The binding site on NapD from Planctomycetota poses a problem of mixed chemistry. Its β-strands expose nonpolar side chains and backbone groups, with charged residues close by. A binder has to shield the nonpolar surface while replacing the hydrogen bonds that polar groups lose when water leaves.

Target sequence: MPTSGLVITFESEISDRDELLRLLRADPMITVGVVQDNKCAIVLESDSKQQDREYWEWIRSLAGVADLQVAFIGFEEGPESEPPA

Starting minibinder, 94 residues: PSLEEEFIRELKAIFEYHKARLKKVAGDEEKKKKVFRQFIADLSLLYVKLRGADVSEEARQKVADLMKKYLDYENPRPGKKVEPYDDETAKLWN

All structures and binding outcomes here come from computation, and none has been measured. Each mutant is made from, and compared with, the best design so far, called the template.

## Mutant 1: Leu92→Arg

Binder Leu92, in helix 4, only grazes target Lys49. What does Leu92→Arg do?

Result: Computed binding goes up, and this mutant becomes the template. Arg92 also just brushes Lys49, so its own contacts do not explain the gain. Elsewhere, binder Arg51 gains a hydrogen bond to target Gln69, and Trp93 a backbone hydrogen bond to target Lys49, though other contacts lapse. The benefit may be indirect.

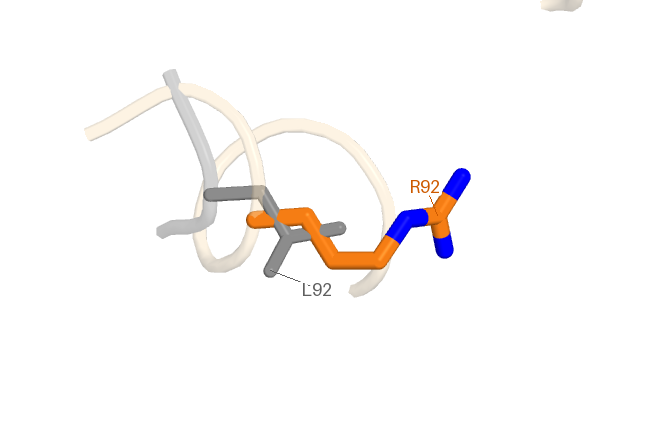
Leu92→Arg, with the old side chain gray and the new one orange; target residues, blue in these close-ups, are too distant to appear here. The close-ups each come from a single predicted structure, whose polar contacts are dashed; only those that persist from model to model count as bonds in the text.

## Mutant 2: Arg92→Gly

With so little contact between binder Arg92 and target Lys49, does Arg92→Gly matter?

Result: There is a predicted loss. Gly92 makes no lasting contact, and the backbone bond from Trp93 to target Lys49 disappears. Flexible glycine may loosen the end of helix 4.

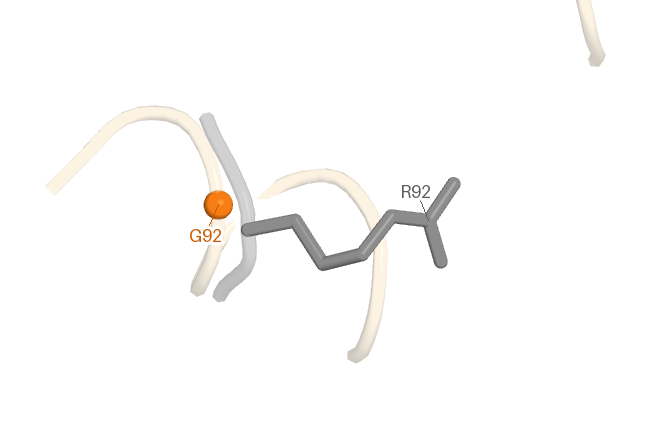
Arg92→Gly, with no target residue near enough to draw.

## Mutant 3: Tyr47→Gln

Binder Tyr47, in helix 2, lies against target Ala71 and Phe72. How does Tyr47→Gln compare?

Result: Computed binding is about unchanged, and the template stays. Gln47 covers the same residues, suggesting that the aromatic ring is dispensable.

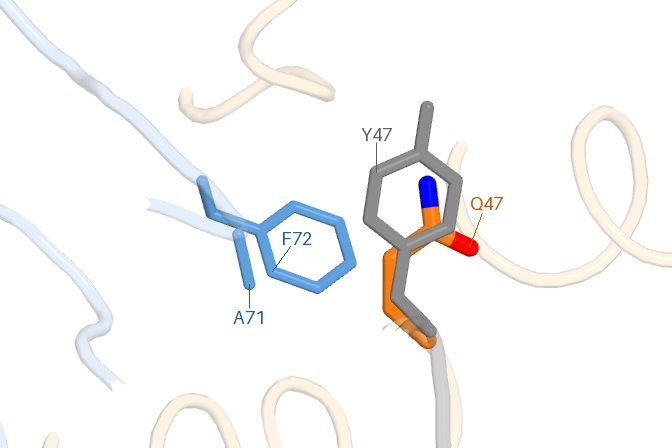
Tyr47→Gln beside target Ala71 and Phe72.

## Mutant 4: Ser44→Arg

Binder Ser44, in helix 2, rests on target Gly5 and Phe72. What follows from Ser44→Arg?

Result: Computed binding goes down sharply, and the model finds no reliable placement for the binder. Gly5 has no side chain, which lets the helix approach closely. Arginine probably cannot fit in that gap.

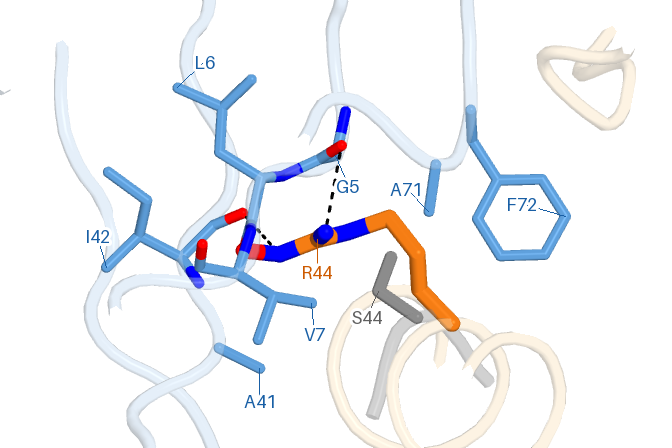
Ser44→Arg among target residues including Gly5, Val7 and Phe72.

## Mutant 5: Lys34→Ala + Lys80→Leu + Trp93→Tyr

Binder Lys34, in helix 2, has no stable target contact. Loop residue Lys80 hydrogen-bonds to target Thr3 and the Met1 backbone, forms a salt bridge with Glu45, and touches Pro2 and Gly74 through Glu76. Trp93, in helix 4, nestles among target Pro2, Lys49, Asp52, Trp56, Ile73 and Phe75. What happens with Lys34→Ala + Lys80→Leu + Trp93→Tyr?

Result: The mutant is level with the template by the score and is not kept. Ala34 makes no contact, and Leu80 retains the packing on Gly74 through Glu76 without the polar bonds. Tyr93 gives up Pro2 but hydrogen-bonds to Asp52. These effects could cancel, or each could be small.

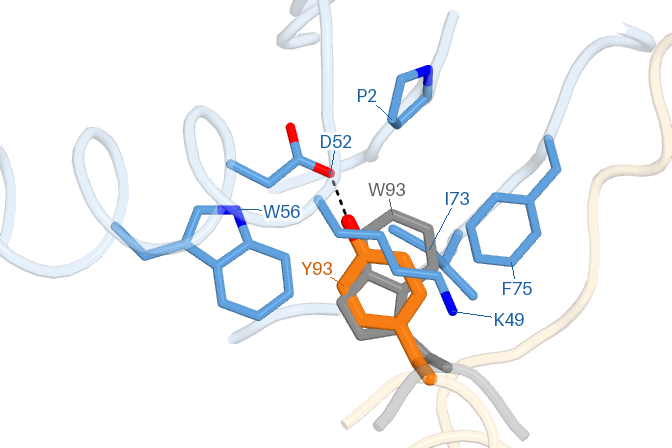
Trp93→Tyr amid target Pro2, Lys49, Asp52, Trp56, Ile73 and Phe75.

## Mutant 6: Arg37→Gln

Binder Arg37, in helix 2, hydrogen-bonds to target Thr31, touches Val43 and forms a salt bridge with Glu45. What does removing its charge with Arg37→Gln do?

Result: Computed binding holds steady, so Arg37 remains. Gln37 hydrogen-bonds to both Thr31 and Glu45, while binder Lys33 forms a salt bridge with Glu45. These replacements may make up for the lost pair.

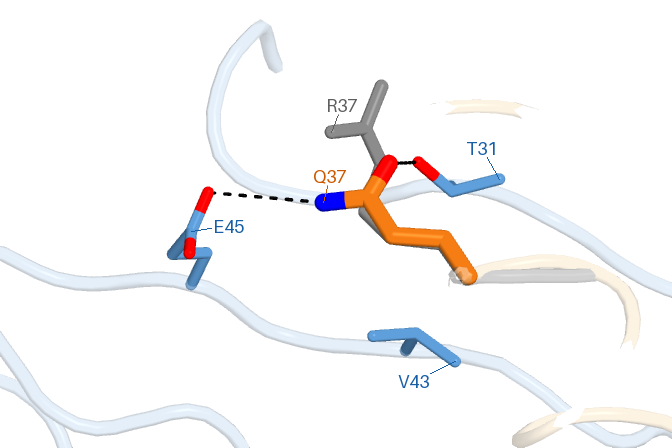
Arg37→Gln near target Thr31, Val43 and Glu45.

## Mutant 7: Gly79→Lys

Binder Gly79, in a loop, shares a backbone hydrogen bond with target Glu77. How does Gly79→Lys fare?

Result: No clear gain or loss is predicted, and the mutation is dropped. Lys79 keeps that bond and adds nothing, as expected if the backbone does the work here.

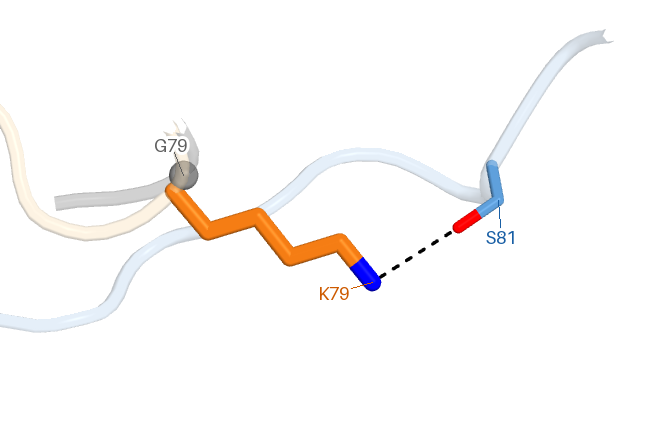
Gly79→Lys with target Ser81 nearby.

## Mutant 8: Arg51→Tyr

Binder Arg51, in helix 2, hydrogen-bonds to target Gln69 and the Val70 backbone. What is the effect of Arg51→Tyr?

Result: The two designs are comparable by the score, and the template stands. Tyr51 has no persistent target contact. The lost bonds may be worth little, or a new salt bridge between binder Arg92 and target Glu77 may offset them.

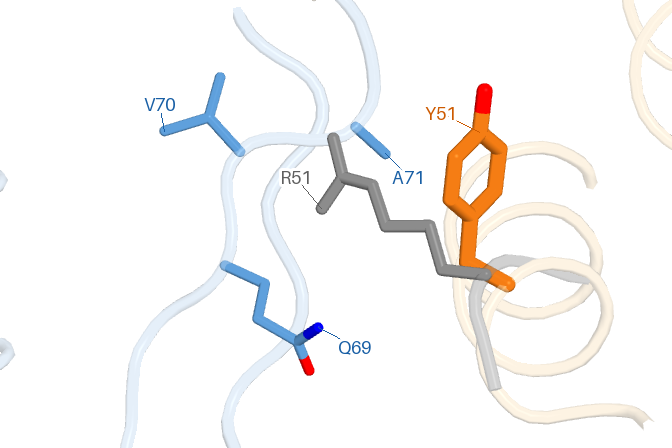
Arg51→Tyr next to target Gln69, Val70 and Ala71.

## Mutant 9: Leu43→Trp

Binder Leu43, in helix 2, sits against target Phe72. What comes of enlarging it with Leu43→Trp?

Result: The mutant is inferior by the score. Trp43 still touches Phe72, but binder Met67 no longer does, and Lys80 loses target Gly74. The larger ring probably displaces neighbors that already fit.

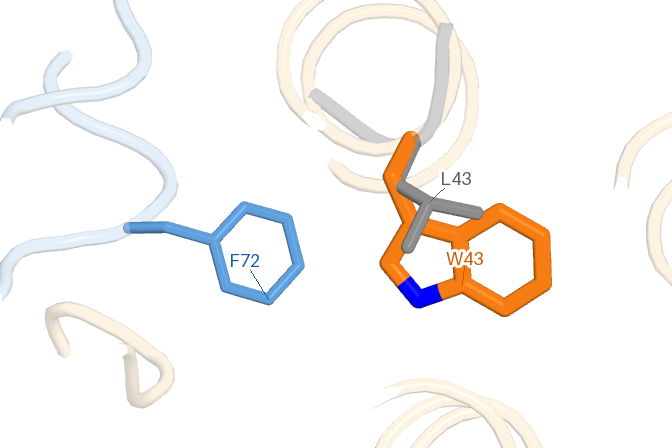
Leu43→Trp against target Phe72.

## Mutant 10: Ala41→Lys

Binder Ala41, in helix 2, touches the target's own Ala41. What does the longer side chain of Ala41→Lys bring?

Result: Computed binding stays much the same, and alanine is retained. Lys41 reaches target Gly33, Ala41, Ile42 and Val43, but binder Ser44 loses its contact with target Gly5. The helix seems to trade some contacts for others.

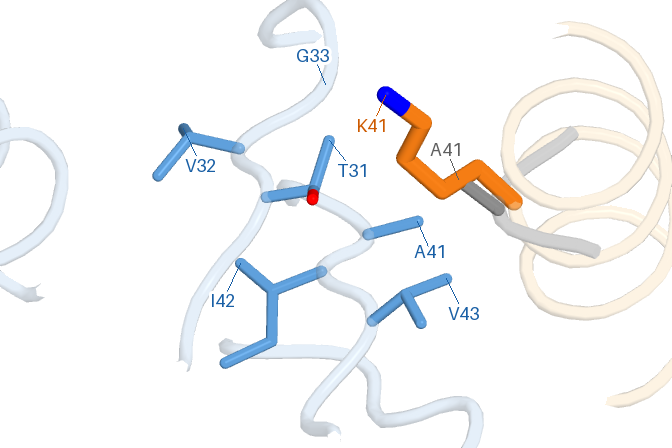
Ala41→Lys over target residues including Gly33, Ala41, Ile42 and Val43.

## Mutant 11: Val48→Leu + Arg51→Lys + Tyr85→Glu

In binder helix 2, Val48 contacts target Val7 and Gln69, while Arg51 bonds to Gln69 and Val70. Binder loop residue Tyr85 covers target Val70 through Ile73 and makes a backbone hydrogen bond with Ala71. Which way does Val48→Leu + Arg51→Lys + Tyr85→Glu go?

Result: Computed binding goes down. Leu48 additionally reaches target Lys39, Lys51 merely skims Val70, and Glu85 keeps the backbone bond but loses Phe72. A carboxylate on this nonpolar patch is a plausible cost, although the three mutations cannot be separated.

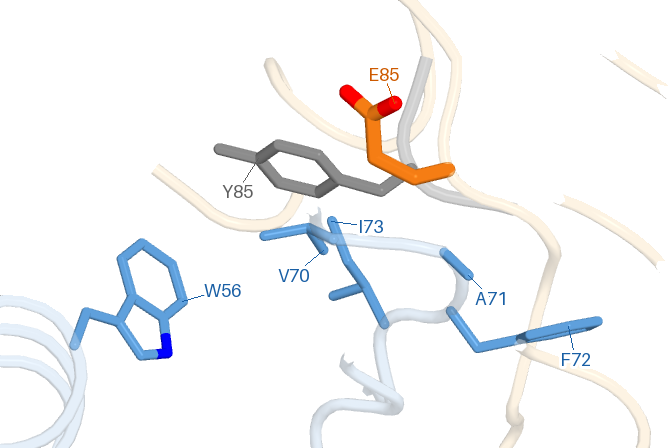
Tyr85→Glu beside target Trp56 and Val70 through Ile73.

## Mutant 12: Val48→Asn

Binder Val48 leans on target Val7 and Gln69. How does the polar replacement Val48→Asn perform?

Result: It roughly ties with the template by the score and is set aside. Asn48 touches target Val7 and Lys39 and hydrogen-bonds to Gln69, while binder Arg51 loses its bond to Gln69. One polar partner apparently replaces another.

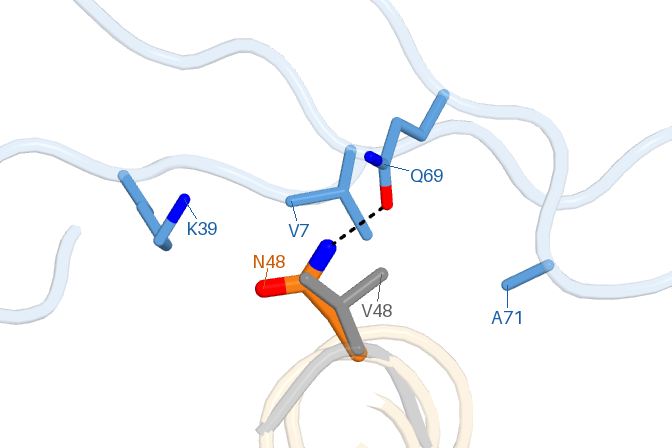
Val48→Asn among target Val7, Lys39, Gln69 and Ala71.

## Mutant 13: Met67→Gly

Binder Met67, in helix 3, is another neighbor of target Phe72. What does Met67→Gly change?

Result: A loss is predicted. Gly67 no longer reaches the target, and binder Tyr47, Arg51 and Lys80 each lose a contact. Glycine likely leaves a cavity beside Phe72 and may also weaken the helix.

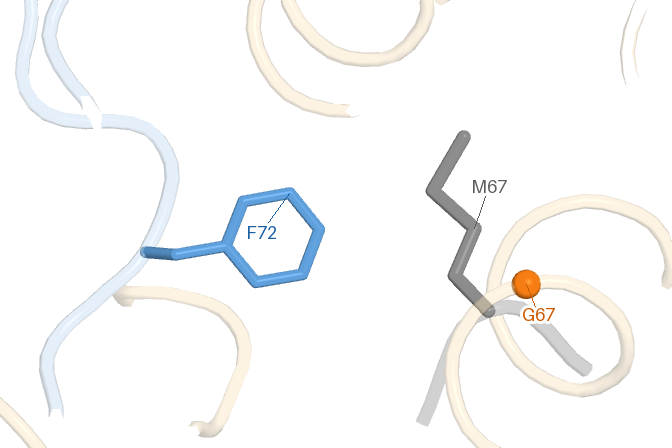
Met67→Gly near target Phe72.

## Mutant 14: Ser44→Lys

Lysine is slimmer than arginine. How does Ser44→Lys do where the binder meets target Gly5 and Phe72?

Result: The predicted loss is large, again with no dependable model of the complex. Both long, positive side chains fare badly here, which points to a lack of room, the cost of burying a charge, or both.

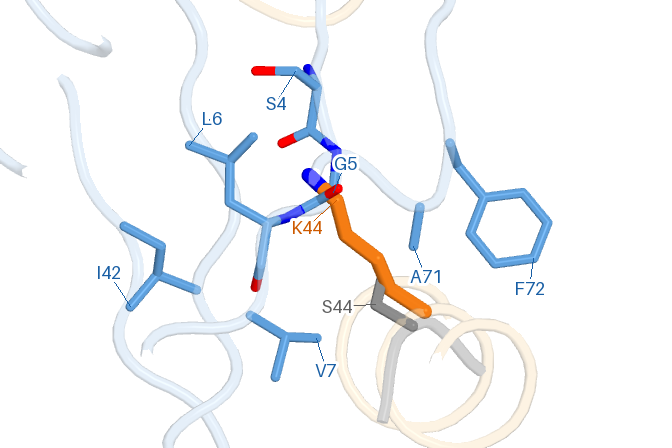
Ser44→Lys laid onto the earlier design's pose, near target Gly5, Val7 and Phe72.

## Mutant 15: Glu74→Met + Glu83→Tyr + Trp93→Tyr

Binder Glu74, in helix 3, has no regular target partner. Glu83, in the binder's strand, pairs through its backbone with target Ile73. Trp93 occupies the site lined by target Asp52, Trp56, Ile73 and Phe75. What does Glu74→Met + Glu83→Tyr + Trp93→Tyr do?

Result: The mutant is superior by the score and becomes the template. Met74 stays off the target. Tyr83 keeps the strand pairing, lies on target Phe75 and hydrogen-bonds to Glu77, while Tyr93 hydrogen-bonds to Asp52. These bonds may help, as may removing negative charge opposite an acidic target. No single mutation can be credited, and Trp93→Tyr was also part of mutant 5, which showed no predicted gain.

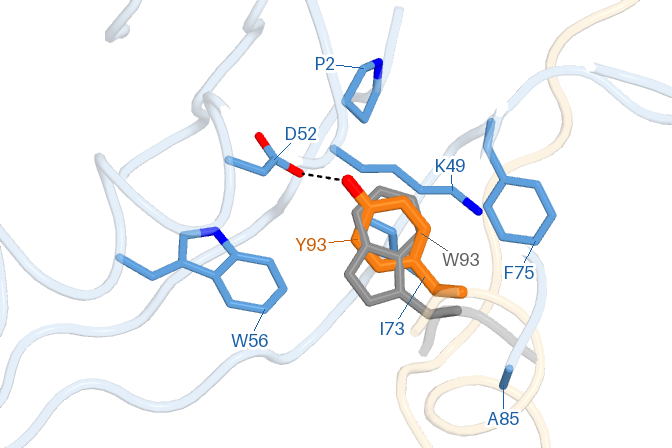
Trp93→Tyr with target residues including Asp52, Trp56, Ile73 and Phe75.

## Mutant 16: Ala90→Asp

Binder Ala90, in helix 4, makes no sustained contact with the target. Does Ala90→Asp make a difference?

Result: Computed binding goes down. Asp90 makes no contact either, so there is no direct explanation, though binder Arg77 loses its salt bridge with target Glu45. Aspartate's poor helix-forming tendency or its negative charge could be responsible.

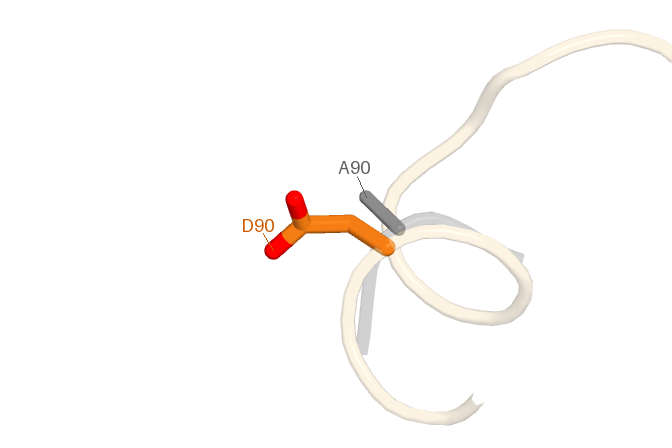
Ala90→Asp, with no target residue within drawing range.

## Mutant 17: Ala41→Gly + Arg51→Ser + Tyr85→Ala

In this template, binder Ala41 lightly touches target Gly33, Ala41 and Val43, and Arg51 bonds to Gln69 and Val70. Binder Tyr85 contacts target Trp56, Val70, Ala71 and Ile73. What is the outcome of Ala41→Gly + Arg51→Ser + Tyr85→Ala?

Result: The mutant is inferior by the score. Gly41 makes only faint contact, Ser51 makes none that lasts, and Ala85 keeps its backbone bond to Ala71 but loses Trp56. Reduced packing or a more flexible helix could each contribute.

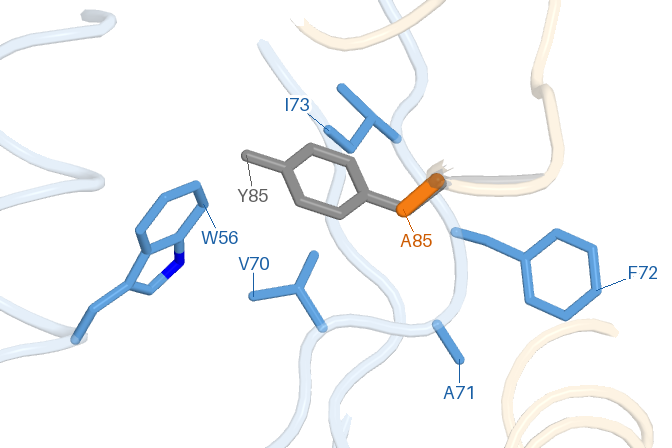
Tyr85→Ala near target Trp56 and Val70 through Ile73.

## What NapD asks of a binder

The best design is mutant 15, carrying Leu92→Arg + Glu74→Met + Glu83→Tyr + Trp93→Tyr. It is far superior to the starting design by the score, and its interface is predicted with confidence.

Final sequence: PSLEEEFIRELKAIFEYHKARLKKVAGDEEKKKKVFRQFIADLSLLYVKLRGADVSEEARQKVADLMKKYLDYMNPRPGKKVYPYDDETAKRYN

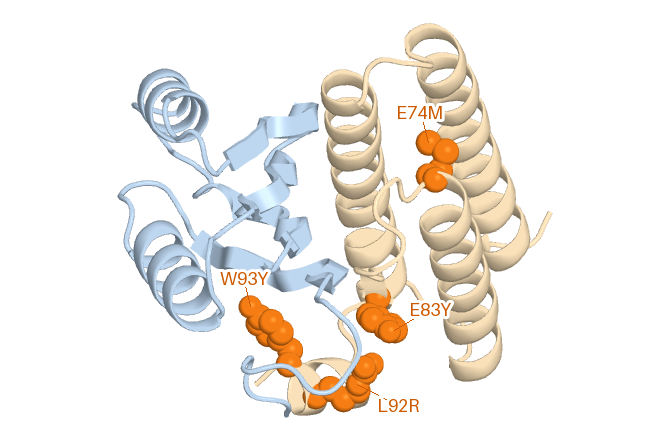
The final complex, with the target pale blue, the binder pale orange and side chains that differ from the start as orange spheres.

The predictions favor a close fit of helix 2 against the target's strands, with small Ser44 over target Gly5. They favor flexible nonpolar side chains, binder Leu43 and Met67, around target Phe72. Binder residues 81 to 85 supply backbone hydrogen bonds to target Phe75, Ile73 and Ala71. Tyrosines at binder positions 83, 85 and 93 add aromatic packing, with Tyr83 and Tyr93 also bonding to target Glu77 and Asp52, although none was tested alone. Arginine is preferred to leucine or glycine at binder position 92, and in the final model it pairs with target Glu77.

Binder positions 37, 41, 47, 48, 51 and 79 each tolerate the single mutation tried there. The predictions argue most strongly against long, charged side chains at binder position 44. They also disfavor tryptophan at 43, glycine at 67 or 92, and aspartate at 90. Replacing binder Tyr85 is suspect too, though the evidence comes only from combined mutations.